The target is 6-carboxy-5,6,7,8-tetrahydropterin synthase from Exiguobacterium, and the binder is a 72-residue minibinder.

Target sequence: MKNAPFLAPTSVEAKQDGSLIYCKHRVQIVKEVTFDAAHHLFDYDGKCRALHGHTYKLQMGISGFLDNRGMTLDFGDLKAIFKEELEPYLDHRYLNESLPYMNTTAENMCYWIFEQLAKHLPDERDVRVEFVKLYETPTSYAEFRREWLVD

Starting binder, the first baseline: DEVIAQIKDPKVRKAAEKAAEVLKGYDLVLVLEGESGKHVVMFLFENPNGKYIVWTYDKKTEILKNSDYTIQ

All the structures and all the binding effects described here are computed predictions; none has been measured.

On the binder's first strand, L30 lies against the target's L51. Does L30V do anything to predicted binding at all? Yes, it weakens it: the mutant is predicted to be plainly worse, so L30 stays in the baseline. Before the change, L30 packs against L51, and afterwards V30 still does. The partner is the same, but valine is one carbon shorter than leucine and offers less greasy surface. That smaller surface is a likely reason for the loss, though the contacts alone do not prove it.

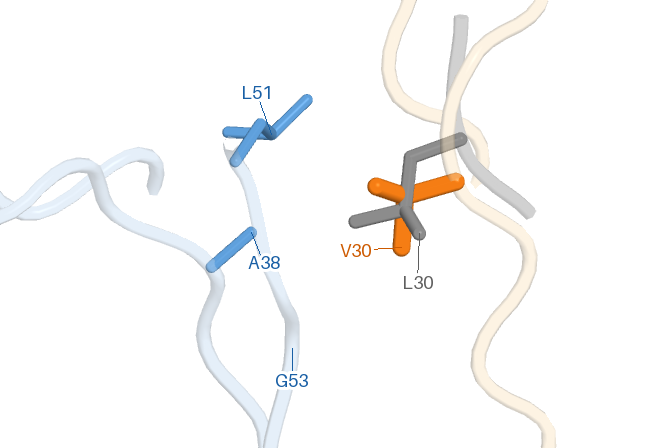
Close-up of L30V, with the old side chain in gray, the new one in orange and the target's A38, L51 and G53 in blue. Each close-up shows one of several predicted models, with close polar atoms joined by dashes; only those that persist from model to model count as bonds in the text.

Two residues along the same strand, L32 rests on the target's D36, A37 and G53. Is the L32F mutant worth pursuing for binding? Yes, it is predicted to bind better, and F32 joins the baseline. The new ring keeps its contact with D36 and G53, leaves A37 and reaches the target's H54. The neighboring loop of the binder shifts too: the backbone of E35 now hydrogen-bonds to T55, S36 hydrogen-bonds to D36, and K38 forms a salt bridge with E87 while losing a hydrogen bond to T34. A larger, aromatic side chain probably fills this spot more fully, but how much of the gain comes from the ring and how much from the loop cannot be separated.

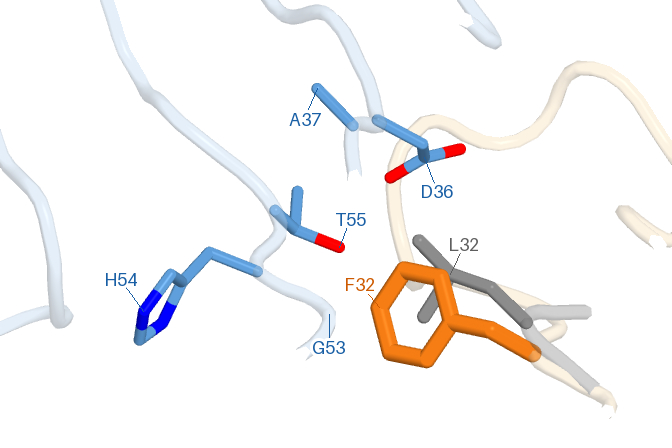
Close-up of L32F, with the target's D36, A37, G53, H54 and T55 drawn.

R13 sits on the binder's second helix, with no steady contact to the target. If the aim is a mutant at least as good as the baseline, does R13K clear that bar? Yes, by matching it: predicted binding is about the same, and the baseline keeps R13. K13 finds no steady contact with the target either, and the change swaps one positive charge for another. A few contacts differ elsewhere. K38 gains a hydrogen bond to the backbone of the target's T34 but no longer packs on D91, and the backbone of V40 loses its hydrogen bond to H92. A position this remote from the target most likely has little direct say in binding.

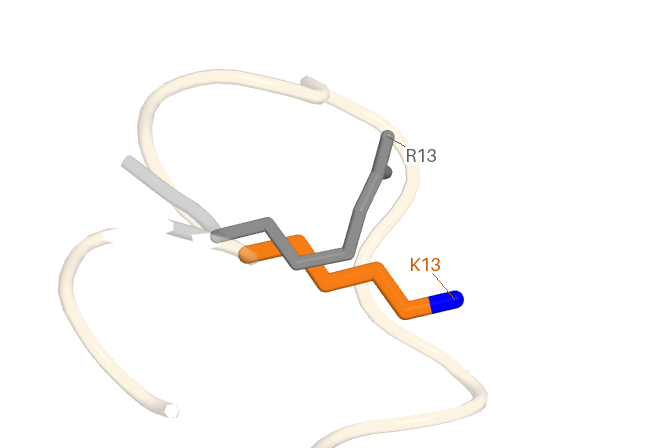
Close-up of R13K, where no target residue is close enough to be drawn.

V54, on the binder's third strand, packs against the target's Y94. Would one expect the V54N mutant to bind the target less well than the baseline? No; better binding is predicted, and N54 is carried forward. The greasy contact with Y94 gives way to a hydrogen bond from the asparagine side chain to the backbone of the target's H92. Elsewhere in the binder, L30 now also packs on H52, and the backbone of E35 gains a hydrogen bond to D36. Asparagine's polar side chain can make a bond that valine's cannot, which plausibly contributes to the improvement.

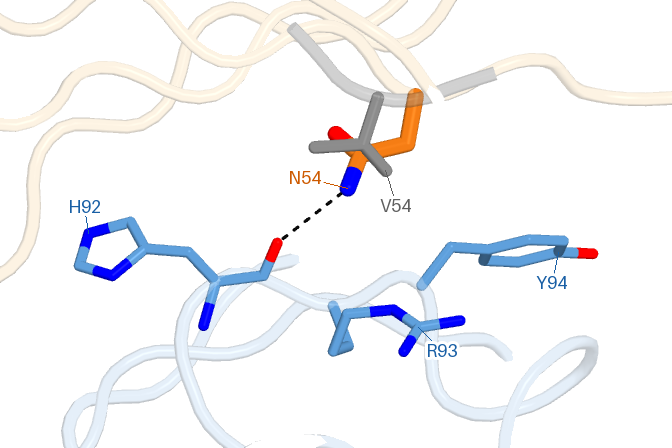
Close-up of V54N, with the target's H92, R93 and Y94 drawn.

With F32 now in the baseline, methionine can be tried in its place. Is F32M a gain or a loss for binding? Seemingly a loss, and a large one: predicted binding is far worse, so F32 stays. In the baseline, F32 packs against the target's D36, G53 and H54. For the mutant, the modelled placement on the target is too uncertain for any contacts of M32 to be trusted. Methionine is greasy but has no ring. That cannot be the whole story, since the original leucine had no ring either and still gave a readable interface, so the severity of the drop remains unexplained.

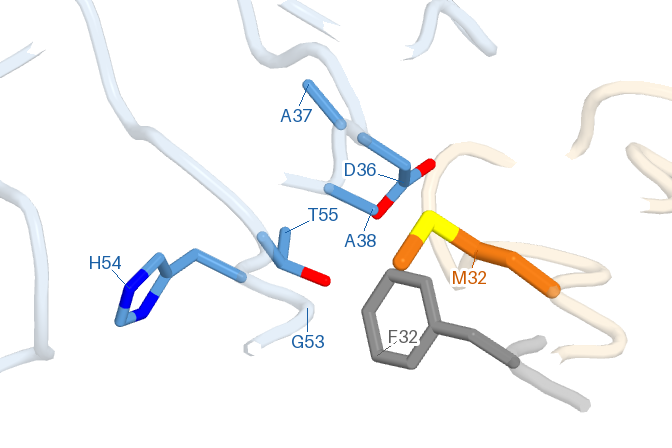
Close-up of F32M, with the target's D36, A37, A38, G53, H54 and T55 drawn.

N54 differs from aspartate by little in size but by a full negative charge. Does the N54D mutant represent an improvement in predicted binding? No, it is a marked regression, and N54 remains. This is surprising at first sight, because D54 seems well occupied: it forms a salt bridge with the target's R93, packs on it, and hydrogen-bonds to the backbone of Y94. What it gives up is the hydrogen bond to the backbone of H92. Around it, L30 loses H52, K38 loses its packing on H92, and M42 trades A37 for Y94, while K38 gains a hydrogen bond to the backbone of T34. The contacts do not explain so large a loss. They do show that an added salt bridge is no guarantee of stronger predicted binding.

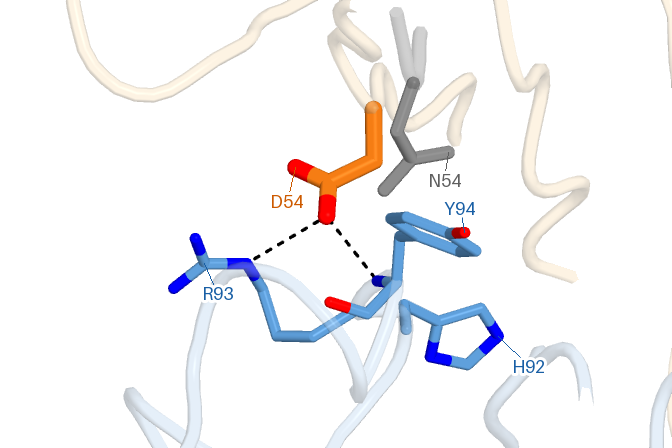
Close-up of N54D, with the target's H92, R93 and Y94 drawn.

S36 lies in the loop after the binder's first strand, beside the target's T34, F35 and D36. Does S36G do anything to predicted binding? Yes, it weakens it severely, and the serine is kept. S36 packs on T34 and F35 and hydrogen-bonds to D36 through both its side chain and its backbone. G36 keeps only a faint touch on T34 and T55. The damage spreads to the binder's E35, which loses its backbone hydrogen bond to D36 and its packing on T55, and to L30, which loses H52. Glycine has no side chain with which to hydrogen-bond to D36, and this probably accounts for part of the fall.

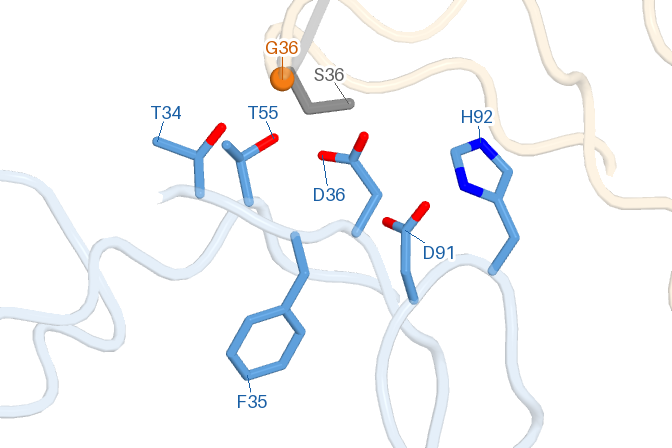
Close-up of S36G, with the target's T34, F35, D36, T55, D91 and H92 drawn.

Back on the first strand, L30 now packs on both L51 and H52 of the target. Is the L30G mutant worth pursuing? No, it is predicted to bind far worse, and L30 stays. G30 has only a slight brush with L51 left, and its contact with H52 is gone. M42, on the binder's second strand, also loses its packing on A38, while T56 picks up contact with H92. Removing the whole greasy side chain leaves almost nothing to cover L51, which is a reasonable explanation for the drop.

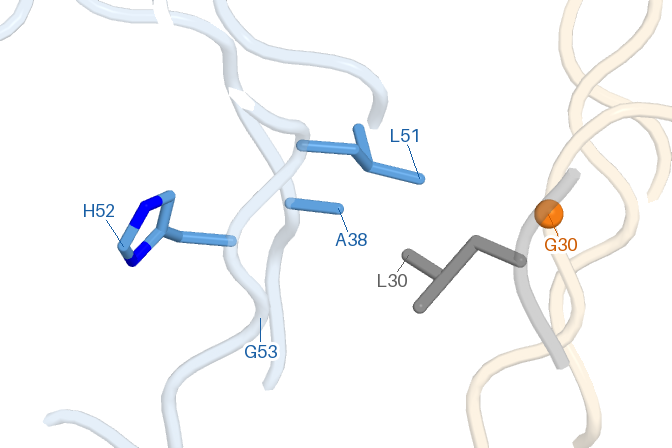
Close-up of L30G, with the target's A38, L51, H52 and G53 drawn.

K38, in the same loop as S36, forms salt bridges with the target's E87 and D91 and packs on D91 and H92. Does K38I at least equal the baseline? No, it falls far short in the prediction, so the lysine is retained. I38 makes no steady contact with the target at all. Isoleucine's side chain is greasy and uncharged, so it can neither pair with the acidic E87 and D91 nor form a hydrogen bond, and a poor match to this polar surface is the likely trouble.

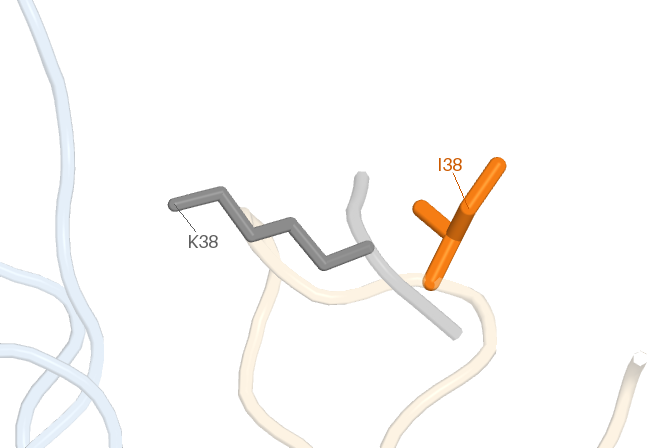
Close-up of K38I, with the old binder laid onto the new pose and no target residue close enough to be drawn.

Y52, on the binder's third strand, packs on the target's H40, L51 and Y94. Would one anticipate weaker binding from Y52F, which removes only the hydroxyl group? Yes, plainly weaker binding is predicted, and Y52 stays for now. F52 keeps its packing on H40 and Y94 but loses L51, and the binder's L30 loses H52. In the baseline, the tyrosine makes no steady hydrogen bond to the target, so the missing hydroxyl has no obvious partner to account for the result. The reason stays open.

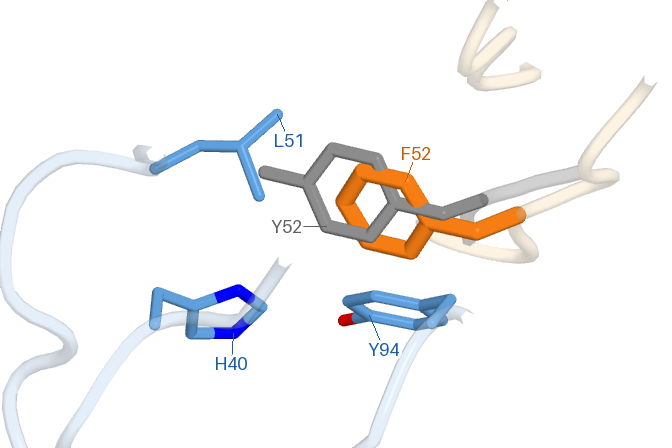
Close-up of Y52F, with the target's H40, L51 and Y94 drawn.

L30V was tried earlier on the starting binder; here it meets a baseline that carries F32 and N54. In this new setting, is it a gain or a loss? Seemingly a loss again, with predicted binding plainly worse, and L30 is kept. The leucine packs on the target's L51 and H52, whereas V30 reaches only L51. As before, the shorter side chain probably covers less of the target, and this time a lost partner is visible as well.

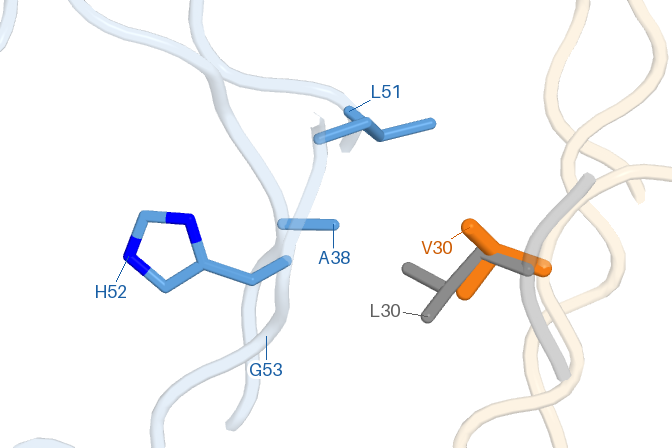
Close-up of L30V on the later baseline, with the target's A38, L51, H52 and G53 drawn.

Position 52 can also give up its ring altogether. Does Y52I represent an improvement in predicted binding? Yes, it does, and I52 enters the baseline. On paper it makes fewer contacts: Y52 packs on the target's H40, L51 and Y94, while I52 packs on Y94 alone. The binder's N54 gains packing on Y94 in the same model. That may help a little, and isoleucine is a compact, greasy partner for the tyrosine, but the contacts do not really explain why less coverage should be better here.

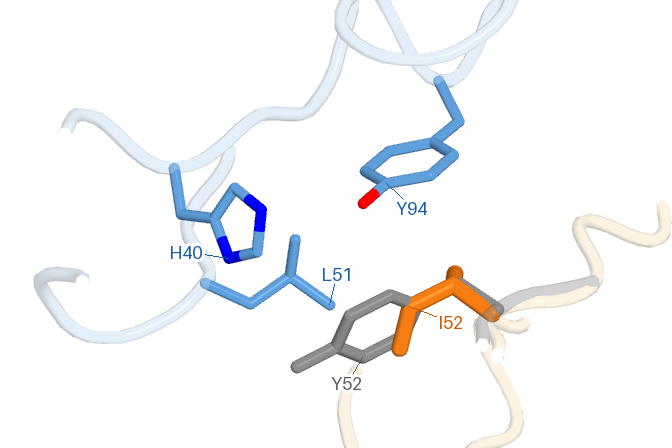
Close-up of Y52I, with the target's H40, L51 and Y94 drawn.

V40, on the binder's second strand, meets the target's H92 in two ways, with a backbone hydrogen bond and with side-chain packing. Does V40A do anything to predicted binding? Yes, it weakens it, and V40 stays. Both kinds of contact with H92 survive in A40, as one would expect for the backbone bond. The backbone of S36 gains a hydrogen bond to T34, while N54 loses its packing on Y94. Alanine is smaller than valine and presents less greasy surface to H92, which is a modest but plausible reason for the loss.

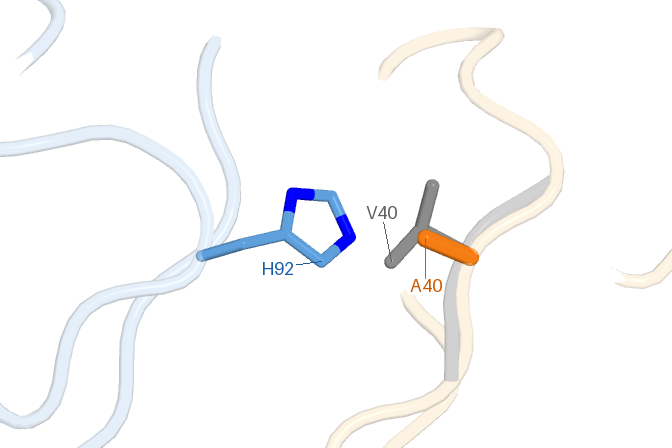
Close-up of V40A, with the target's H92 drawn.

N54 now both hydrogen-bonds to the backbone of the target's H92 and packs on Y94. Is the N54L mutant worth pursuing? Not for binding, which is predicted to be about the same, so N54 is retained. L54 cannot make the hydrogen bond, but it packs on both R93 and Y94. The added greasy contact may offset the lost polar one, which would mean that the hydrogen bond is useful but not indispensable.

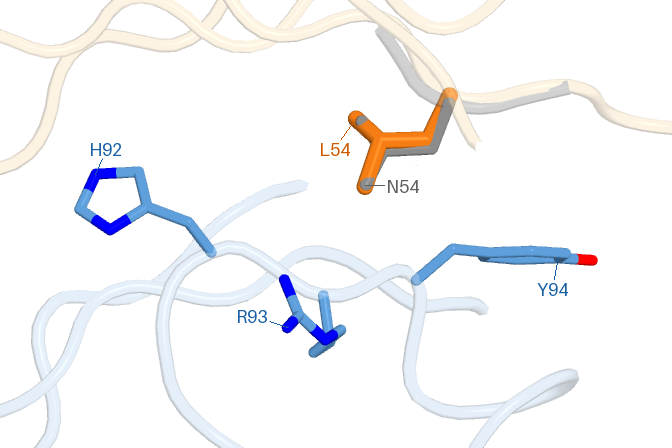
Close-up of N54L, with the target's H92, R93 and Y94 drawn.

At K38, serine is a different proposition from isoleucine: small, uncharged, yet polar. Does K38S hold the level of the baseline? Yes, it matches it in the prediction, and the baseline keeps the lysine. The salt bridges with the target's E87 and D91 disappear, along with the packing on D91 and H92, and S38 makes a hydrogen bond to H92 instead. The backbone of E35 also loses its hydrogen bond to D36. Serine's ability to hydrogen-bond may be what spares it the fate of isoleucine, and the lysine's charge looks less essential than its salt bridges suggest.

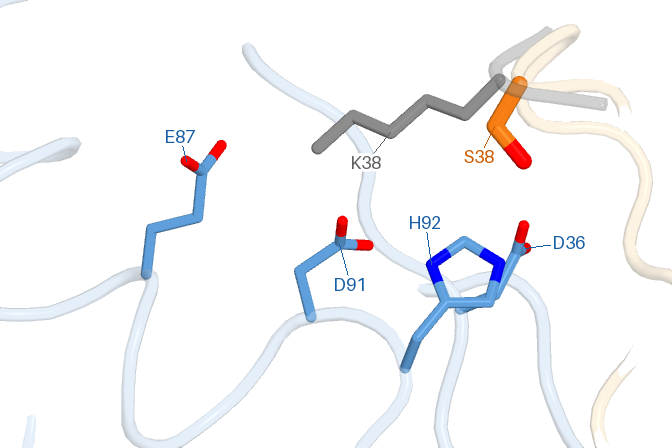
Close-up of K38S, with the target's D36, E87, D91 and H92 drawn.

E35 is the loop residue whose backbone hydrogen-bonds to the target's D36 and T55, and which also packs on T55. Would one anticipate weaker binding from E35K, which reverses its charge? No, comparable binding is predicted, and E35 stays in the baseline. K35 keeps every one of those contacts. Because the hydrogen bonds come from the backbone, the identity of the side chain probably matters little to them.

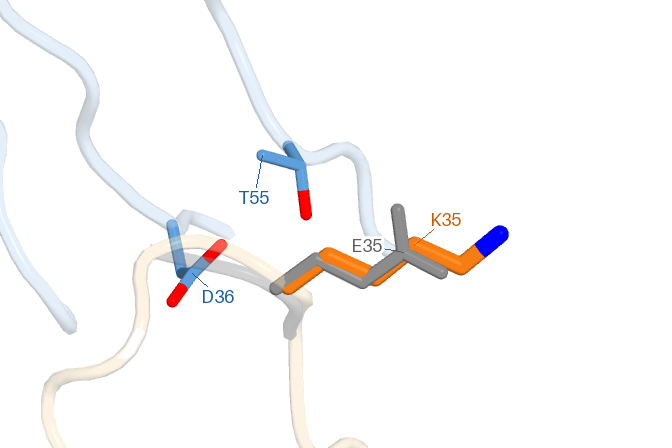
Close-up of E35K, with the target's D36 and T55 drawn.

I52 packs on the target's Y94, and arginine could reach further. Is I52R a gain or a loss? Seemingly a loss, with predicted binding plainly worse, so I52 remains. R52 actually makes more contacts, hydrogen-bonding to H40 and Y94 and packing on L51 and Y94. One possible reason is that a charged side chain pays a price for leaving water to sit against greasy neighbors, a price these contacts may not repay.

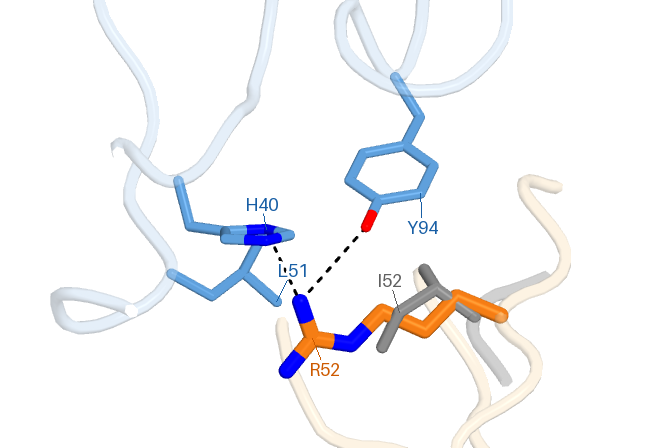
Close-up of I52R, with the target's H40, L51 and Y94 drawn.

S36 still hydrogen-bonds to the target's D36, and glutamine is a longer side chain that is also polar. Does S36Q improve predicted binding? No, it is a plain regression, and the serine stays. Q36 packs on T34 and T55 but loses the bond to D36. Its neighbors suffer as well: the backbone of E35 loses its hydrogen bond to D36, E35 no longer packs on T55, and K38 loses its salt bridge with E87. Glutamine's greater size probably does not suit a spot where serine fits closely, even though it is polar too.

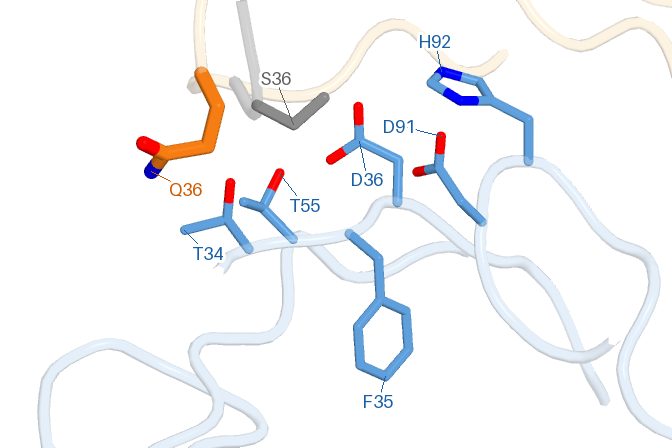
Close-up of S36Q, with the target's T34, F35, D36, T55, D91 and H92 drawn.

The best design is therefore the last baseline, which carries L32F/V54N/Y52I and is predicted to bind far better than the starting binder.

Final binder sequence: DEVIAQIKDPKVRKAAEKAAEVLKGYDLVLVFEGESGKHVVMFLFENPNGKIINWTYDKKTEILKNSDYTIQ

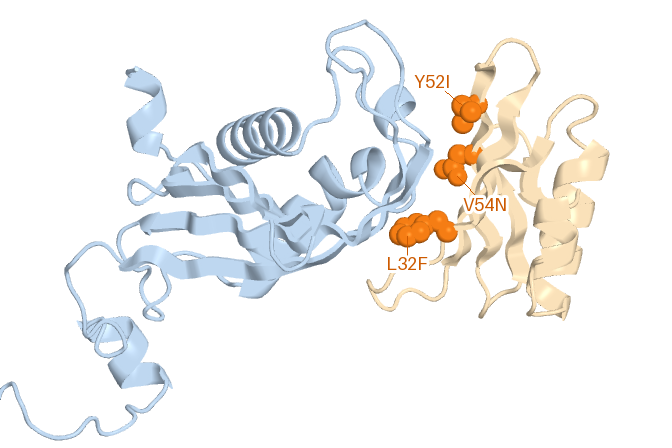
The whole final complex, with the target in pale blue, the binder in pale orange and the side chains that differ from the start shown as orange spheres.

So what does this target want from a binder? On the first strand, the predictions favor a full-sized greasy side chain at position 30 to cover the target's L51 and H52; valine is too little and glycine far too little. At position 32 they favor phenylalanine against G53 and H54, with leucine weaker and methionine to be avoided. In the loop, they favor serine at 36, beside D36, over both glycine and glutamine. Position 38, near E87, D91 and H92, accepts lysine or serine but not the greasy isoleucine. At position 40, valine is favored over alanine against H92.

On the third strand, isoleucine is the best of the side chains tried at position 52, ahead of tyrosine, with phenylalanine in turn below tyrosine and arginine below isoleucine, for reasons the contacts leave unclear. At position 54, asparagine is favored over valine and leucine does about as well, but aspartate is best avoided despite its salt bridge with R93. Positions 13 and 35 tolerate the changes tried, so they are freer to serve other needs. M42 and L44 also pack on the target in the final model, but no change was tried at either, so their importance is untested. The broader lesson is that more contacts do not always mean stronger predicted binding: at this interface, size and polarity suited to each spot appear to matter more.